# Fitting a nanobody to a helical site on RcsB

This site on the transcriptional regulator RcsB posed a mixed chemical problem. Hydrophobic side chains, which favor burial, sat beside charged and polar groups that are costly to strip of water without a replacement partner. A nanobody had to accommodate both.

Target sequence: MTNEVIWTKLVLERFVQLANLTEEEEIVIRTLAAGWSRVKQAMELNISISGIDRIISRLRKKYDEVQRLDPILPPRKRSVYGRNPEETRE

Starting nanobody: QVKLEESGGGLVQAGGSLRLSCAASGRSISTFTVGWFRQTPGKERELVAAIRWRDGSTHYADSVKGRFTISRDNAKSTVYLQMNSLKPEDTAVYYCAALDSPSNDLYWGPGTQVTVSS

Here is the predicted structure of the unmutated complex.
Amino acid sequence: MTNEVIWTKLVLERFVQLANLTEEEEIVIRTLAAGWSRVKQAMELNISISGIDRIISRLRKKYDEVQRLDPILPPRKRSVYGRNPEETRE
Amino acid sequence: QVKLEESGGGLVQAGGSLRLSCAASGRSISTFTVGWFRQTPGKERELVAAIRWRDGSTHYADSVKGRFTISRDNAKSTVYLQMNSLKPEDTAVYYCAALDSPSNDLYWGPGTQVTVSS
Repeated sequence: MTNEVIWTKLVLERFVQLANLTEEEEIVIRTLAAGWSRVKQAMELNISISGIDRIISRLRKKYDEVQRLDPILPPRKRSVYGRNPEETRE
Repeated sequence: QVKLEESGGGLVQAGGSLRLSCAASGRSISTFTVGWFRQTPGKERELVAAIRWRDGSTHYADSVKGRFTISRDNAKSTVYLQMNSLKPEDTAVYYCAALDSPSNDLYWGPGTQVTVSS
């Protein structure tokens, strides 16, 4: 998700405002936007690596849902090699 | 700059105990957040336990809570994982990771094998 969206303050706060995030989802997206790696998130936030991956998958889903309804939010970046990752379907 | 080396792994029967050590050289890791990760073939590393420098707070994976204890000896620049009541599903390579949060520098040891037989 870090490379899929340019996390400006405006984009981040707009997403957080619209998406009805849990506390855990909010801290994960805020630290992700601050450039924290998954390993740093796991060690500092007391969340397992698999837990962080699951939360990021939910965040992708919530982002796409609110992005379709709000023209301020940019669509997530997609590449030829990596369409929306398979983890977003799980 | 920092070199980590795990020790204390080996073969143990189910219900047994092992104590892993993660020794740092080059720099002290007394101001780092340190964690133990484990990995089985074909899977990503998973966090087992972590201890933060700032407040000494600890975190454990649900699968090891109550059985494993992470601790730190700053004088020896060493972090320990006491593993009690070991189960076959605890079999993995255990890695020590040390994170210098201000710089985001992350250091890994080479790993130590833990094998728990039934």

All structures and binding outcomes here came from computational prediction, and none was measured. Numbering runs sequentially along each chain, without an antibody scheme, and residues belong to the nanobody unless labeled as the target's. Each variant was built on, and compared with, the running best, initially the starting nanobody.

## G35→N, L99→F and S101→T

In CDR1, G35 grazed target M43. In CDR3, L99 lay against target K40, M43 and E44, while S101 hydrogen-bonded to target E44 and, through backbone, target K40. Mutating all three brought a large predicted loss. No reliable pose emerged, leaving the responsible mutation unknown.

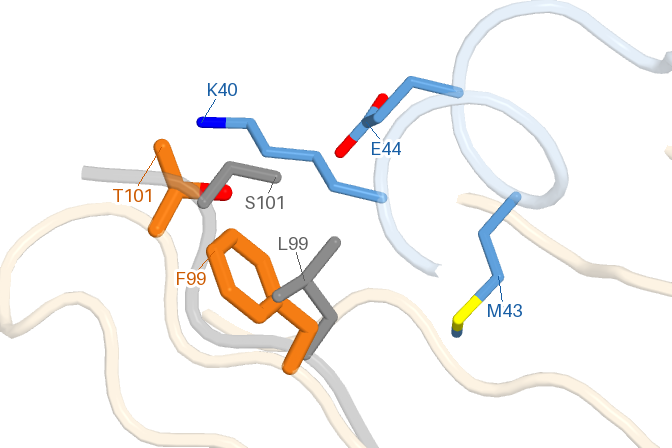
L99→F and S101→T are overlaid on the earlier pose near target K40, M43 and E44, with old side chains gray, new ones orange and target residues blue. In every panel, a dashed line is a polar contact in that particular model; only those that persist from model to model count as bonds in the text.

## H59→Y

H59 in CDR2 rested against the target's loop residue N46. With tyrosine there, computed binding went down. The complex could not be placed confidently, but the larger ring may have fitted poorly against the loop.

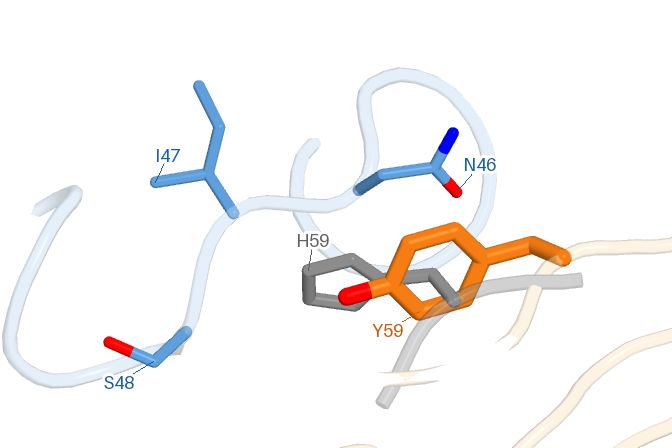
H59→Y is shown beside target N46, I47 and S48.

## S101→T, N104→S and L106→V

Within CDR3, S101 hydrogen-bonded to target K40 and E44, N104 both bonded to and leaned on target K40, and L106 covered target V39. The combination was predicted to boost binding and became the running best.

T101 and V106 preserved the old contacts, and S104 kept the hydrogen bond. Framework E46 gained hydrogen bonds to the backbone of target I49 and S50 and the side chain of target S50. Shorter side chains at 104 and 106 may have let the nanobody settle differently, though no mutation could be credited alone.

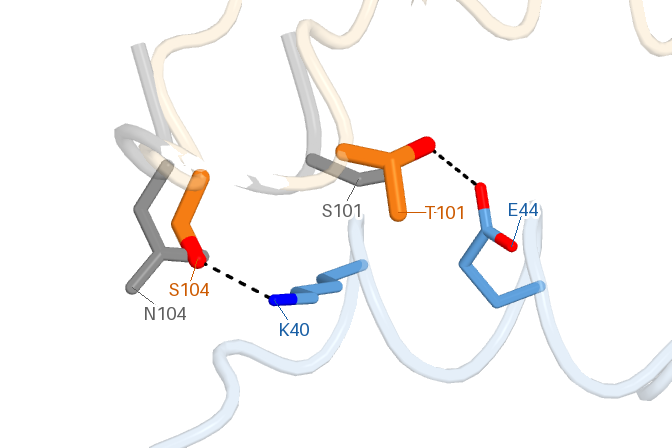
S101→T and N104→S appear with target K40 and E44.

## T33→V, G35→V and H59→I

T33 in CDR1 touched target M43 and hydrogen-bonded to target E44, G35 skimmed target M43, and H59 met target N46. Computed binding fell sharply. Without a dependable pose, the lost hydroxyl, added bulk and missing ring all remained possible causes.

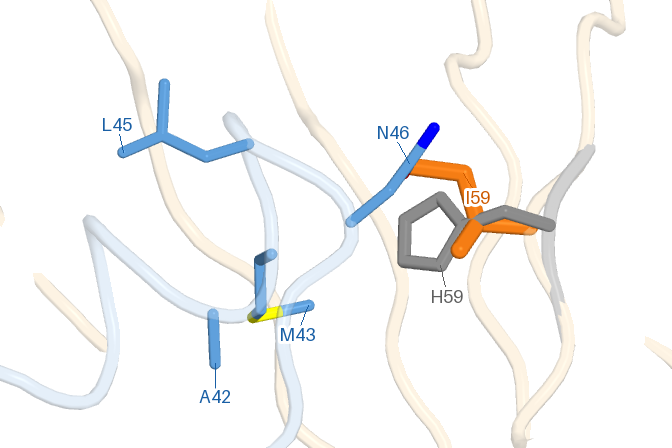
H59→I is overlaid on the earlier pose near target A42, M43, L45 and N46.

## L99→N, S104→T and V106→N

In CDR3, L99 spanned target K40, M43 and E44, S104 hydrogen-bonded to target K40, and V106 touched target V39. The result was a predicted loss.

N99 retained only target K40, and T104 traded its bond for contact with target G35. N106 stayed against target V39 and bonded to target S37. T33, L47 and A50 gained packing, but E46 lost its hydrogen bonds. The new contacts apparently could not repay those surrendered.

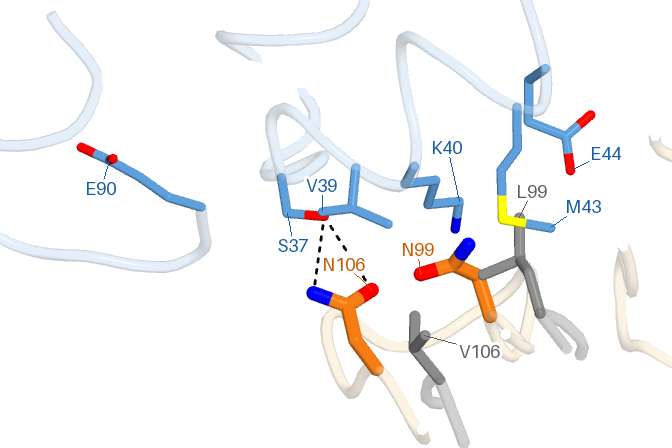
L99→N and V106→N appear among target S37, V39, K40, M43 and E44.

## S104→D

S104, hydrogen-bonded to target K40, was exchanged for a negatively charged residue. This was predicted to diminish binding. D104 only brushed target G35, W36, S37 and K40, forming no salt bridge. A nearby opposite charge probably offered little without suitable geometry.

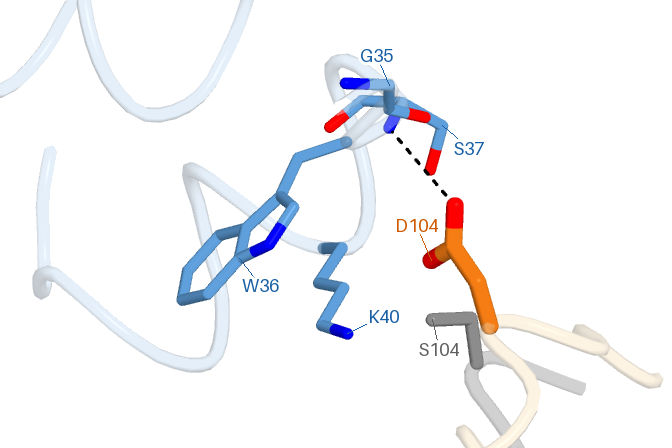
S104→D is shown with target G35, W36, S37 and K40.

## S104→R

The same serine partner of target K40 became arginine. A large predicted loss followed, with no trustworthy pose. A long, positive side chain might have crowded the site or repelled the target lysine.

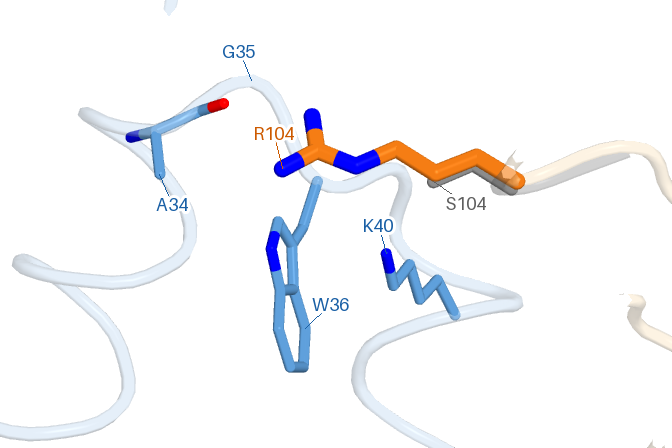
S104→R is overlaid on the earlier pose near target A34, G35, W36 and K40.

## V34→E and S104→A

V34 in CDR1 made marginal contact with target M43, while S104 bonded to target K40. Computed binding dropped steeply, and the pose was uncertain. Alanine lacks serine's hydroxyl, and glutamate may have put a charge where the nanobody's fold preferred a hydrophobic group.

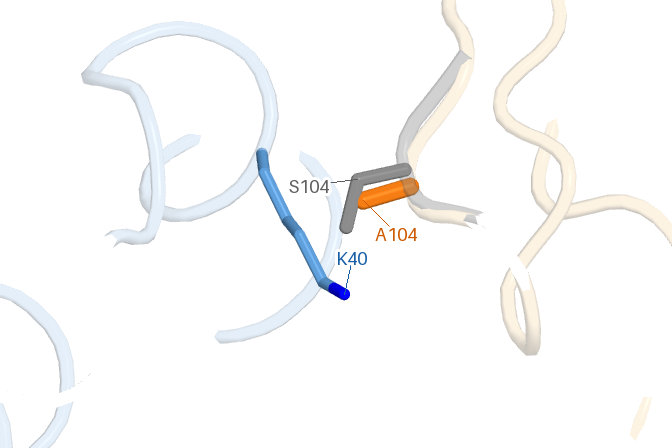
S104→A appears beside target K40.

## V34→T

V34, at the fringe of target M43, became the similarly shaped but polar threonine. Computed binding declined. T34 kept the faint contact, yet E46 lost its bonds to target I49 and S50. The local contacts did not explain that distant change.

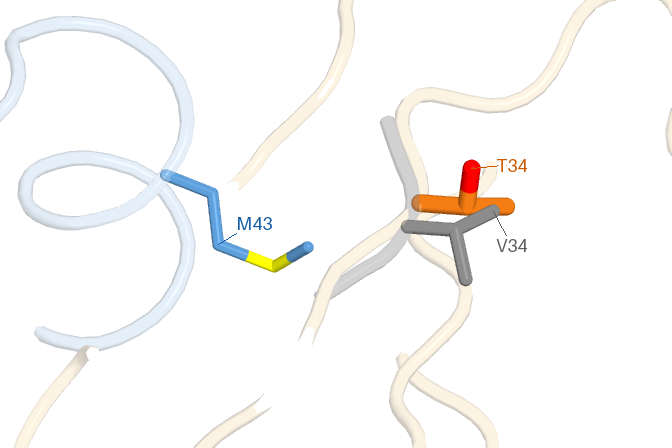
V34→T is shown with target M43.

## A50→L

A50 in CDR2 had no consistent contact with the target. Leucine produced a predicted gain and was carried into the running best.

L50 reached target M43, plausibly filling space beside that hydrophobic side chain. E46 added packing against target S48, and R52 gained hydrogen bonds to target N46 and the backbone of target M43, although T33 lost its bond to target E44.

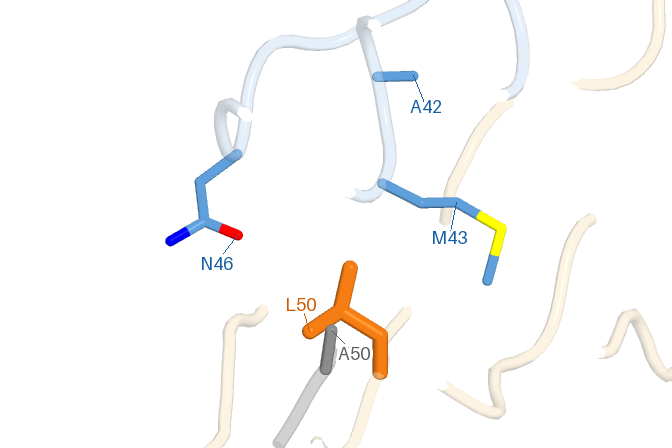
A50→L appears with target A42, M43 and N46.

## T33→I and D105→E

T33 now simply rested against target M43, while D105 in CDR3 had no lasting target partner. Computed binding went up, and both mutations joined the running best.

I33 contacted target M43 and E44, E105 remained unengaged, and T101 lost its hydrogen bond to target E44. Trading a hydroxyl that no longer bonded to the target for more packing surface may have helped, but a contribution from E105 could not be excluded.

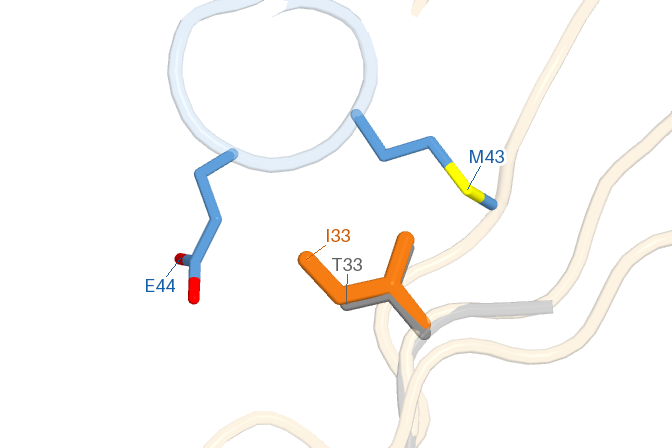
T33→I is shown beside target M43 and E44.

## G35→Y and H59→L

G35 scarcely reached target M43, and H59 lay against target N46. This pair was predicted to diminish binding greatly. No credible pose resulted; tyrosine may have needed room that existed only for glycine, though losing histidine could also have mattered.

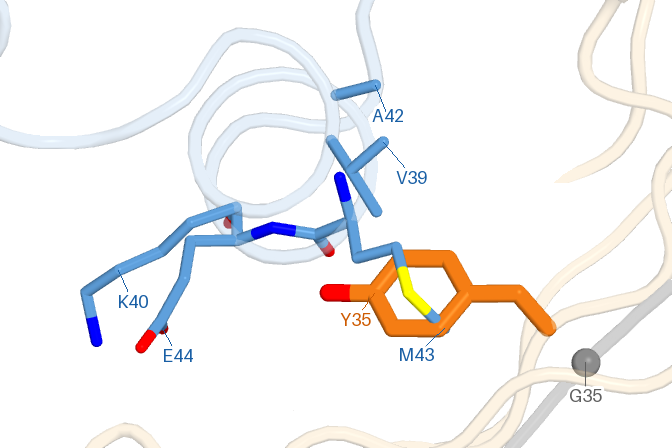
G35→Y is overlaid on the earlier pose near target V39, K40, A42, M43 and E44.

## A97→S and L99→T

Both CDR3 residues contacted target M43, with L99 also meeting target K40 and E44. The predicted loss was large, and the arrangement of the complex was unresolved. Hydroxyl groups probably made poorer neighbors for the target methionine.

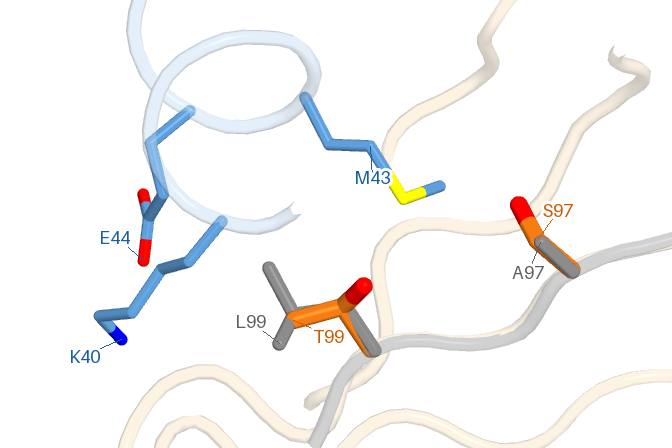
A97→S and L99→T are overlaid on the earlier pose near target K40, M43 and E44.

## L99→W

L99, nestled against target K40, M43 and E44, became tryptophan. Computed binding plunged, leaving no reliable pose. This single mutation suggested that hydrophobicity was insufficient here without a matching size and shape.

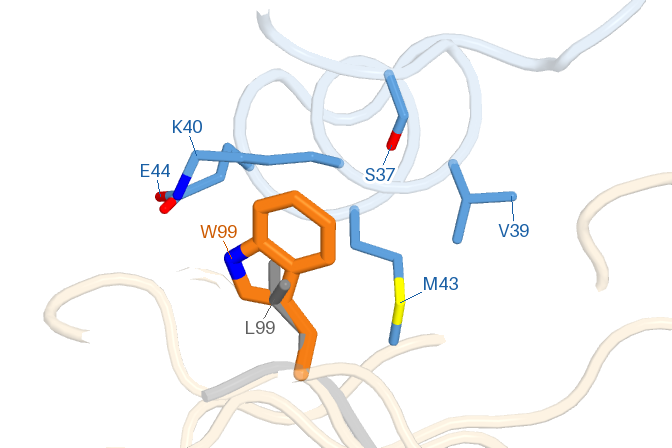
L99→W is overlaid on the earlier pose near target S37, V39, K40, M43 and E44.

## G35→Y, H59→Y and S104→D

G35 grazed target M43, H59 touched target N46, and S104 lay against and bonded to target K40. Together the mutations gave a large predicted loss. There was no dependable pose to interpret, but H59→Y and S104→D had each been unfavorable alone.

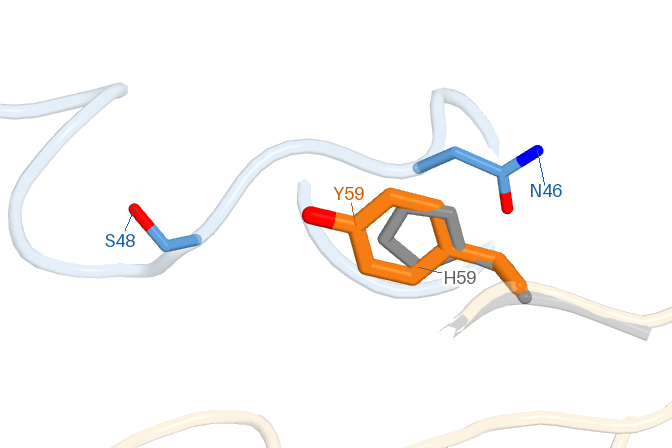
H59→Y is overlaid on the earlier pose near target N46 and S48.

## R52→I, L99→E and V106→E

R52 in CDR2 hydrogen-bonded to target N46 and the backbone of target M43 and E44. L99 covered target K40, M43 and E44, and V106 met target V39. Computed binding went far down, and no pose was convincing. Isoleucine could not supply arginine's side-chain bonds, and the glutamates likely placed charge against hydrophobic surface.

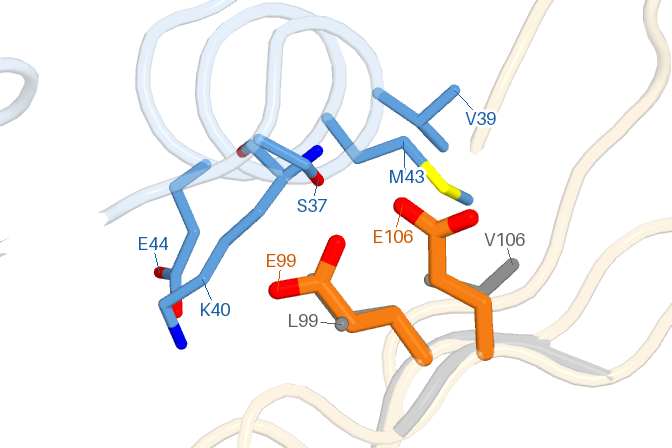
L99→E and V106→E are overlaid on the earlier pose near target V39, K40, M43 and E44.

## V34→I and L50→M

V34 lightly touched target M43, while L50 packed against it. These conservative mutations were predicted to diminish binding severely.

I34 kept its faint contact, and M50 reached target M43 and N46. However, R52 lost its bonds to the target backbone, and E46 no longer rested on target S48. Altered shapes may have displaced these polar contacts.

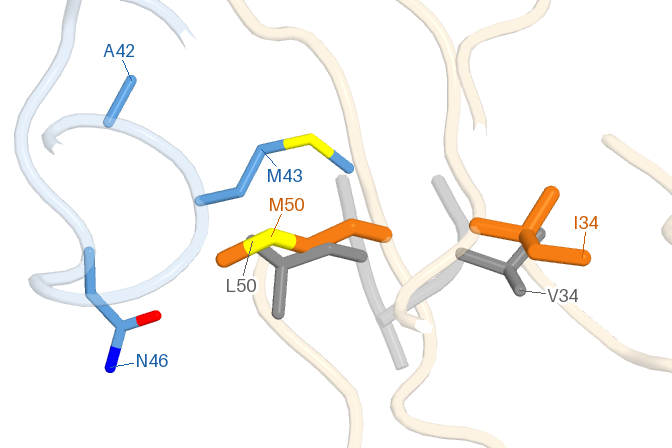
L50→M and V34→I appear with target A42, M43 and N46.

## T33→I, A50→L, S101→T, N104→S, D105→E and L106→V together

The best design overall carried these six mutations, with a confidently modelled interface and a large predicted gain over the start.

Final nanobody: QVKLEESGGGLVQAGGSLRLSCAASGRSISTFIVGWFRQTPGKERELVALIRWRDGSTHYADSVKGRFTISRDNAKSTVYLQMNSLKPEDTAVYYCAALDTPSSEVYWGPGTQVTVSS

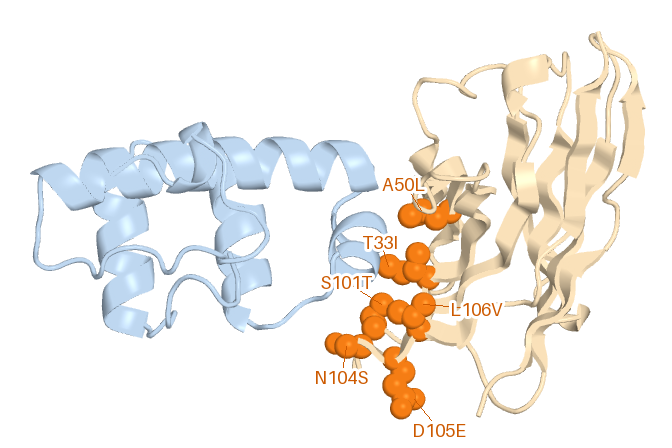
The whole final complex shows the target in pale blue and the nanobody in pale orange, with side chains that differ from the start as orange spheres.

## What this target wants from a binder

The predictions favored a fitted hydrophobic enclosure for target M43, built from I33, F37, L50, A97 and L99, with V106 and W108 covering target V39. Around it, they favored hydrogen-bonding partners: E46 for target I49 and S50, R52 for target N46 and nearby backbone, and the small polar T101 and S104 for target K40. H59 rested on target N46, while nanobody E44 formed a salt bridge with target R38 despite lying near the like-charged target D53.

Single mutations argued against charge at 104, tryptophan at 99, tyrosine at 59 and threonine at 34. Combined mutations suggested, less directly, keeping glycine at 35 and avoiding polar replacements at 97, 99 and 106. Overall, the predictions favored adding packing around the target methionine only where the surrounding hydrogen bonds largely survived.